The target is an Lcl C-terminal domain-containing protein from Bacteroidota.

Target sequence: MKKLVLIPFFFLCMKGNAQSIYTEILSKTVLIDGLEVPKQDFPIQMTWKEAKTVCDSLGNGWRLPNLEELNILYRNQQSIGGFAKCPDCYYWSNRIIKKDETIGWFKDFDKGYIIFQPRNNPKKRVRIVRNWILE

Starting minibinder sequence: DSEDHIRVEIEREGDDLDVTAYASSEDLADRVGKRFEELLDEDPGERSDDEIALEAVEEVMKELQ

All structures and effects on binding described here come from a computational model and were not measured.

## Variant 1: R7K and A23G

Together, R7K and A23G greatly reduce predicted binding. In the starting design, which remains the parent, binder R7 grazes target Y113, and A23 shares a backbone hydrogen bond with target I114. The variant cannot be placed reliably. Flexible glycine may loosen the strand pairing, although neither edit is tested alone.

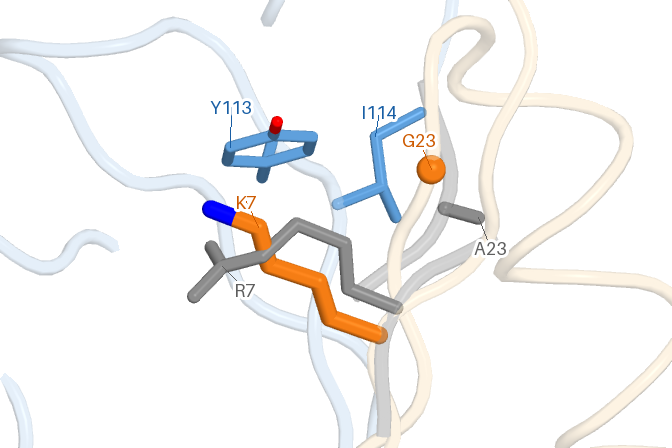
R7K and A23G overlaid on the parent's pose, with old side chains gray, new ones orange, and target Y113 and I114 blue. Each close-up shows one of several predicted models, with close polar atoms joined by dashes; only those that persist from model to model count as bonds in the text.

## Variant 2: D18F

D18F, in the binder's second strand, improves predicted binding. Both side chains rest against target R119, but an aromatic ring may cover the arginine more effectively. Despite losing the salt bridge between binder D49 and target K98, this variant becomes the parent.

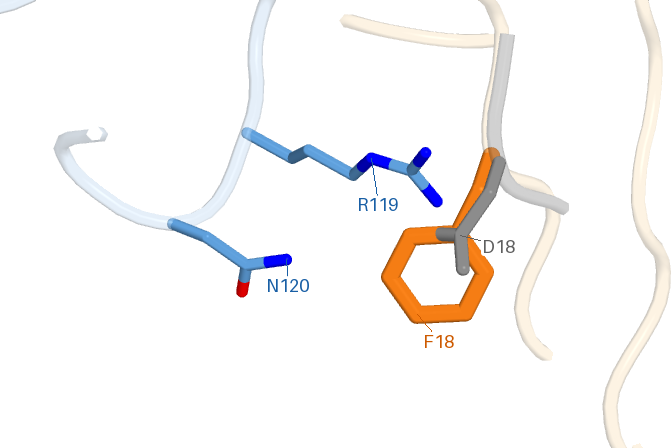
D18F beside target R119 and N120.

## Variant 3: E3D and V57T

With E3D and V57T, predicted binding is essentially unchanged. Neither the loop position nor the one in the second helix touches the target consistently, before or after. The parent is retained.

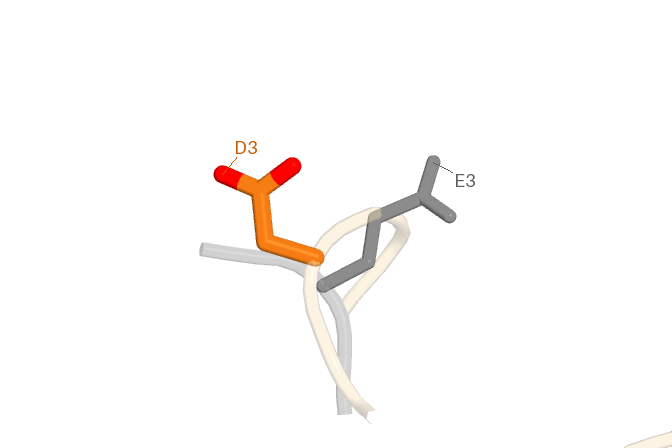
E3D, with no target residue near enough to draw.

## Variant 4: V57T

V57T alone is also computed to be neutral. Threonine resembles valine in shape and likewise makes no lasting target contact. Binder A53 gains packing against target P118, without evident benefit, and the edit is dropped.

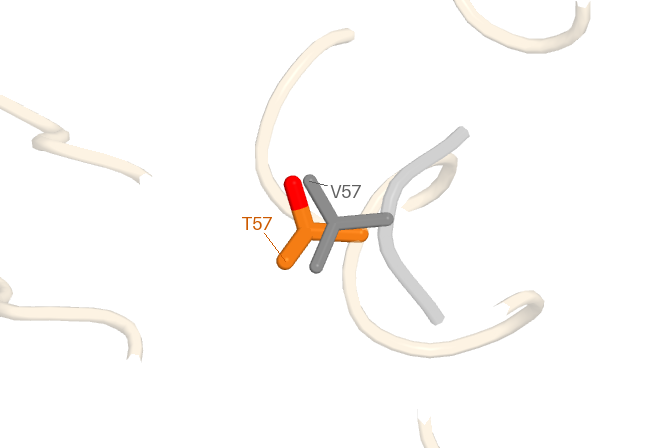
V57T, with no target residue within drawing range.

## Variant 5: Y22F, F36L and D49A

Combining Y22F, F36L and D49A leaves predicted affinity about level, so the parent stays. Binder position 22 still meets target Y113 and I115, suggesting that its hydroxyl is dispensable, and position 36 still meets target I97 and F116. D49A removes a negative charge near target D100, but any relief brings no net gain.

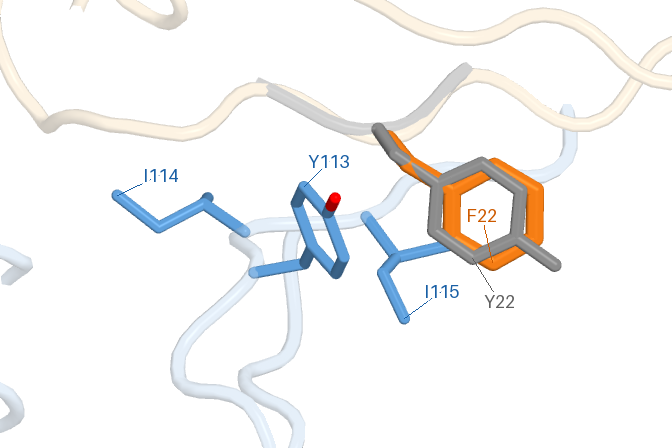
Y22F alongside target Y113, I114 and I115.

## Variant 6: E26W and D50L

The pair E26W and D50L is computed to be strongly unfavorable and is discarded. In the parent, E26 lies against target L67, E68 and I114, and D50 against target P118. No dependable binding geometry emerges for the variant, so contacts cannot show which edit is responsible.

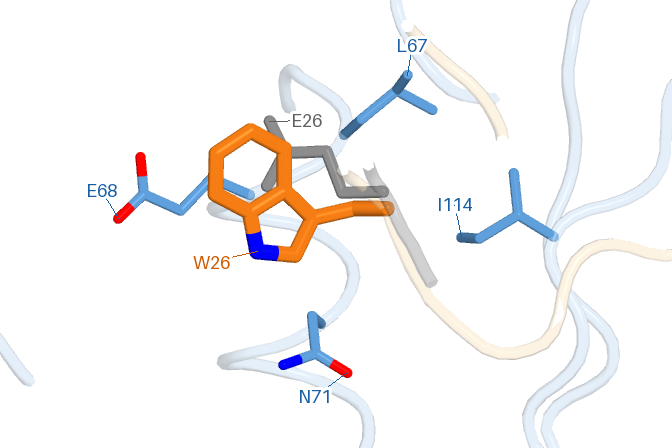
E26W near target L67, E68, N71 and I114.

## Variant 7: F36Y and E37T

F36Y and E37T, neighbors in the first helix, lower predicted affinity. Binder Y36 keeps the contacts with target I97 and F116 and adds P118, whereas T37 largely loses the glutamate's packing against target I97. That loss may matter, but the two effects are not separated. The parent is unchanged.

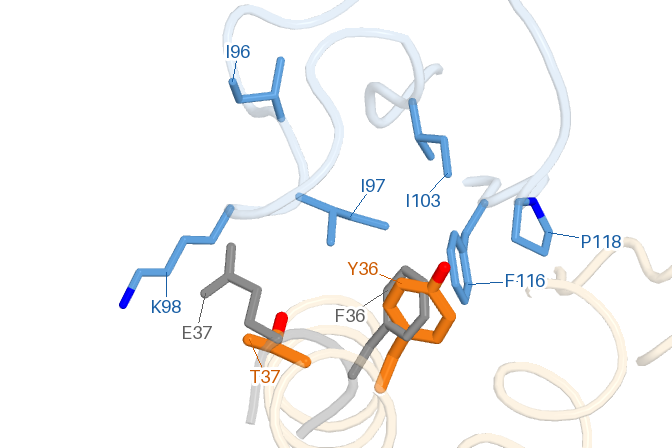
F36Y and E37T among target residues including I97, F116 and P118.

## Variant 8: E37W

E37W is predicted to diminish binding and is not kept. Where glutamate touches only target I97, tryptophan spreads across I96 to K99 and hydrogen-bonds to the I97 backbone. Contacts also shift elsewhere, with binder D50 leaving target P118, so the bulky ring may gain its contacts at the expense of the overall fit.

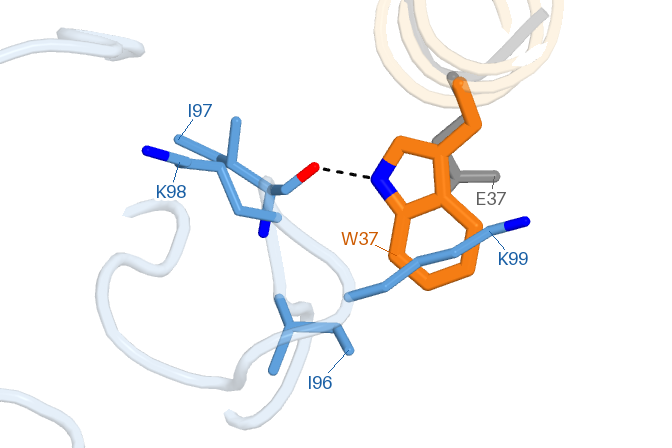
E37W against target I96, I97, K98 and K99.

## Variant 9: E26W

On its own, E26W reduces predicted binding and is rejected. Tryptophan meets the same target residues as glutamate, L67, E68 and I114, and may simply be too bulky there. The loss is milder than in variant 6, suggesting that D50L adds to the damage in that pair.

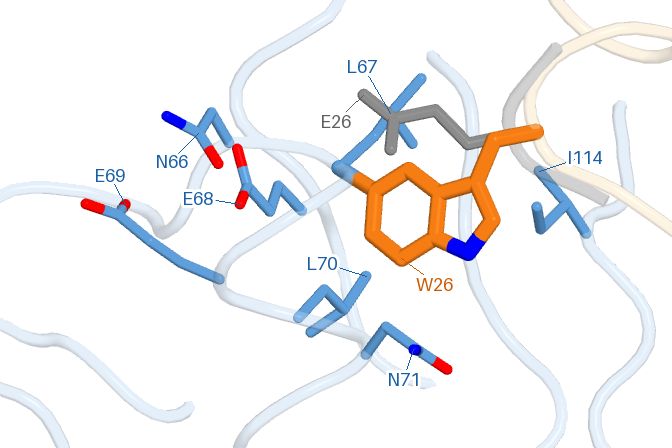
E26W with target N66 through N71 and I114.

## Variant 10: D1N, A23I and F36Y

D1N, A23I and F36Y together give higher predicted affinity, and all three enter the parent. Binder I23 preserves the backbone bond to target I114 and adds side-chain packing against target W105 and I114. Position 1 still has no steady contact, while Y36, like phenylalanine, touches target I97 and F116. Better filling of a hydrophobic patch by isoleucine is a plausible explanation, though no variant isolates it.

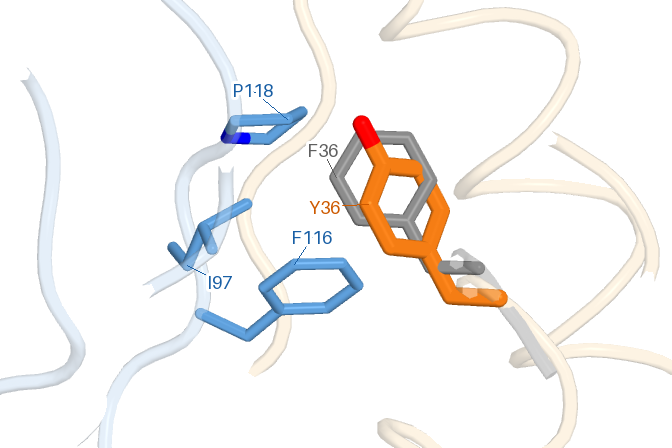
F36Y next to target I97, F116 and P118.

## Variant 11: E26L and V32N

With E26L and V32N, both in the first helix, predicted binding falls sharply and the parent stands. Its E26 hydrogen-bonds to target N71, and its V32 sits against target W105 and F116. The variant yields no trustworthy complex. A polar amide may be poorly suited to those aromatic rings, but either edit could contribute.

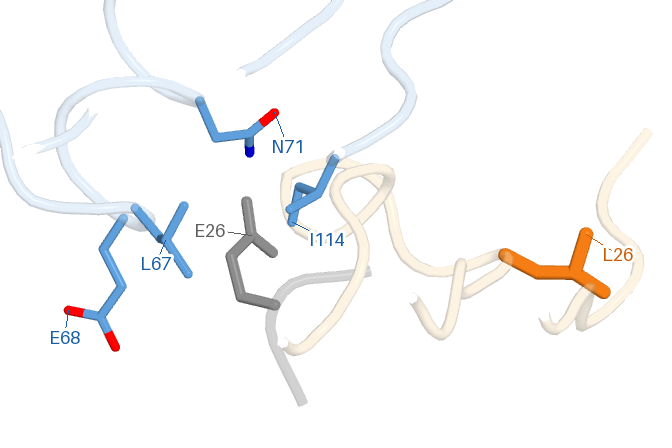
E26L superimposed on the parent's pose, near target L67, E68, N71 and I114.

## Variant 12: D49N

D49N, in the second helix, makes no appreciable difference to predicted binding. A salt bridge to target K98 gives way to packing against target P118, while binder E37 picks up contacts with K98. These exchanges may offset one another, and the edit is not adopted.

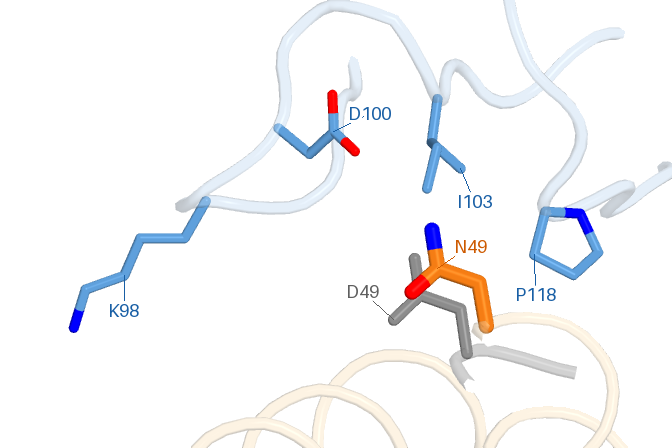
D49N amid target K98, D100, I103 and P118.

## Variant 13: R7E and E26L

R7E and E26L are jointly predicted to boost binding, giving a new parent. Binder E7 forms a hydrogen bond to target Y113 that arginine lacks. L26 gives up the bond to target N71 but keeps L67 and I114, suitable neighbors for a hydrophobic side chain, and adds E68. The gain cannot be assigned to either edit, but leucine's tolerance here points to V32N as the likelier liability in variant 11.

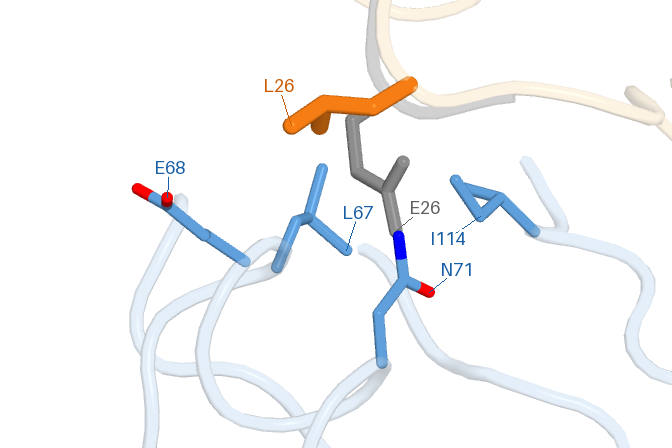
E26L beside target L67, E68, N71 and I114.

## Variant 14: I23D

I23D makes predicted affinity far lower and is discarded. The parent's isoleucine nestles against target W105 and I114, whereas the variant has no reliably modelled placement. Burying a charge on this hydrophobic patch is probably costly, and aspartate is also a poor strand former.

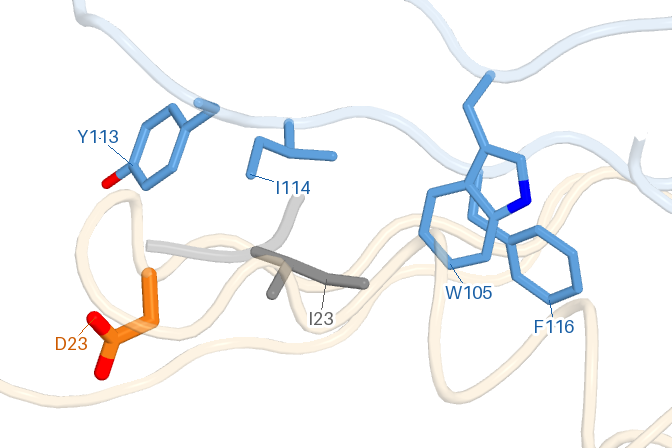
I23D overlaid on the parent's pose, with target W105, Y113, I114 and F116.

## Variant 15: E3D and E37V

After E3D and E37V, predicted binding is much the same, and neither edit is kept. Binder position 3 still lacks a stable contact. V37 sits more firmly against target I97 than glutamate does, apparently to little effect.

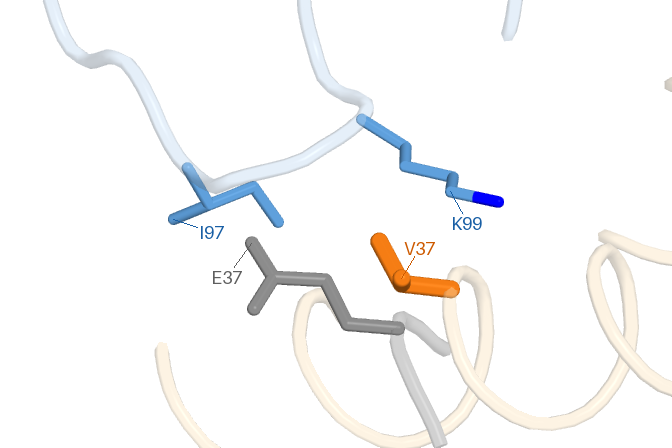
E37V near target I97 and K99.

## Variant 16: S24N, E37V and D49N

The combination of S24N, E37V and D49N is computed to be unfavorable and is set aside. Binder N24 presses against target Y113, which serine only brushes. Position 37 still skims target I97, and N49 trades the target K98 salt bridge for contact with P118. Since E37V and D49N both appear in neutral variants, suspicion falls on S24N.

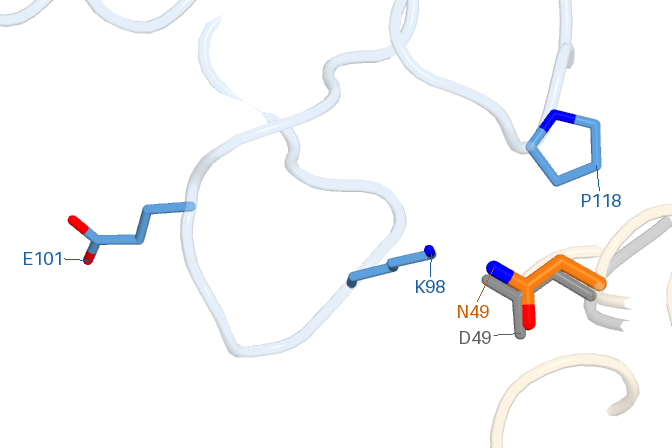
D49N with target K98, E101 and P118.

## Variant 17: I23M and D50N

Introducing I23M and D50N reduces predicted binding, leaving the parent in place. Binder M23 keeps isoleucine's contacts and also reaches target I115. N50 exchanges a salt bridge with target R119 for packing and a hydrogen bond to the backbone of target P118. Methionine's flexibility or the lost charge pair could be responsible, although binder E11 now pairs with that arginine.

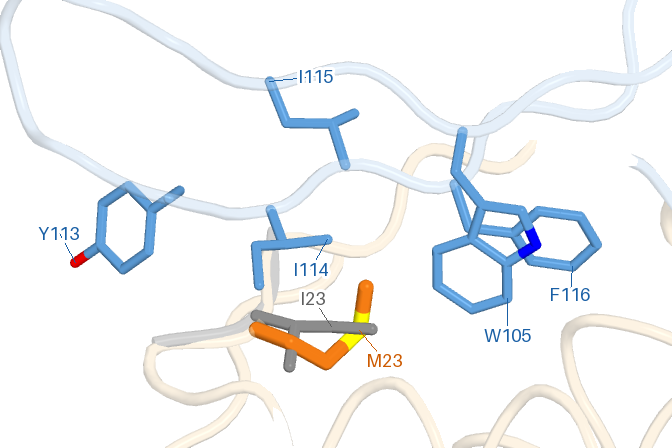
I23M among target W105 and Y113 through F116.

## Variant 18: E13D, D49N and M61Q

E13D, D49N and M61Q leave predicted affinity roughly unchanged and are not carried forward. Binder positions 13 and 61 make no persistent target contact in either form. N49 again swaps target K98 for P118, supporting the view that this salt bridge is replaceable.

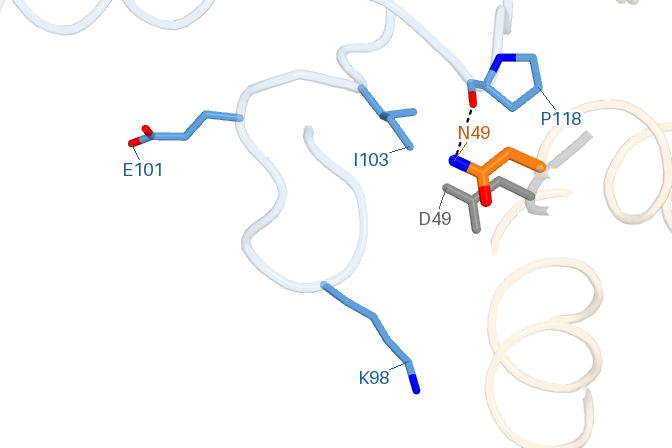
D49N near target K98, E101, I103 and P118.

## Variant 19: S24N and V57T

S24N with V57T is predicted to diminish binding, so the parent is retained. Binder N24 again leans on target Y113, while I23 loses its packing against target I114. V57 touches target F116 in this parent, and threonine weakens that contact. Both S24N variants fare worse, hinting that asparagine in this loop disturbs the adjoining strand, though V57T may also contribute.

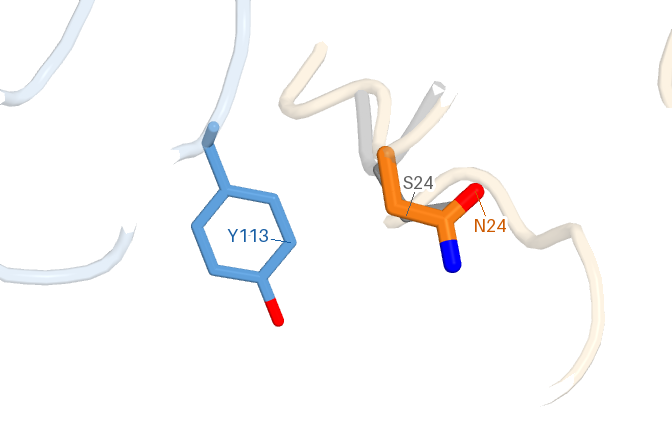
S24N beside target Y113.

## The final design and the target's preferences

Variant 13 is the best design overall, with predicted binding greatly improved over the start. It carries D1N, R7E, D18F, A23I, E26L and F36Y.

Final sequence: NSEDHIEVEIEREGDDLFVTAYISSLDLADRVGKRYEELLDEDPGERSDDEIALEAVEEVMKELQ

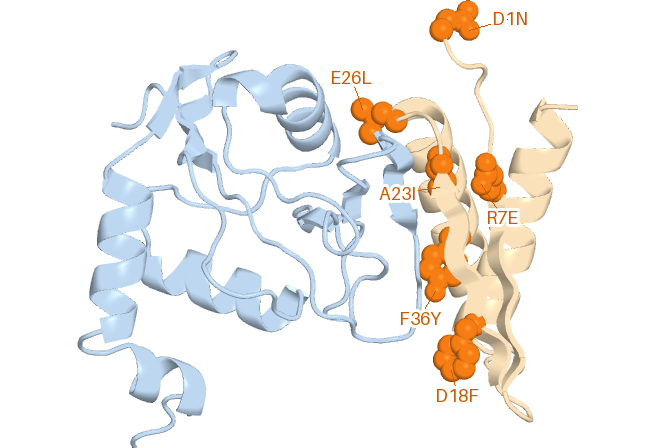
The final complex, with the target pale blue, the binder pale orange and side chains that differ from the start as orange spheres.

The predictions favor a binder whose second strand pairs with the target's, through backbone hydrogen bonds from positions 21 and 23 to target F116 and I114. Along that strand, they favor phenylalanine at 18 against target R119, the only gain traced to a single edit, an aromatic ring at 22 over target Y113 and I115, and a branched hydrophobic residue at 23 against target W105 and I114. The first helix extends this surface with a medium-sized hydrophobic residue at 26, small nonpolar residues at 29 and 32, and an aromatic residue or possibly leucine at 36.

Polar contacts surround this core. Binder H5 and E7 hydrogen-bond to target Y113, and T20 to target Q117, while D30 and D50 pair with target R95 and R119. Binder position 49 tolerates losing its charge, and positions 3, 13 and 61 appear to matter little.

The predictions argue against aspartate at 23 and tryptophan at 26 or 37. Less certainly, because these edits come with others, they disfavor glycine or methionine at 23, asparagine at 24 or 32, and replacing the acid at 50. Overall, they favor an intact strand pairing and a well-fitted hydrophobic core over larger side chains that merely touch more of the target.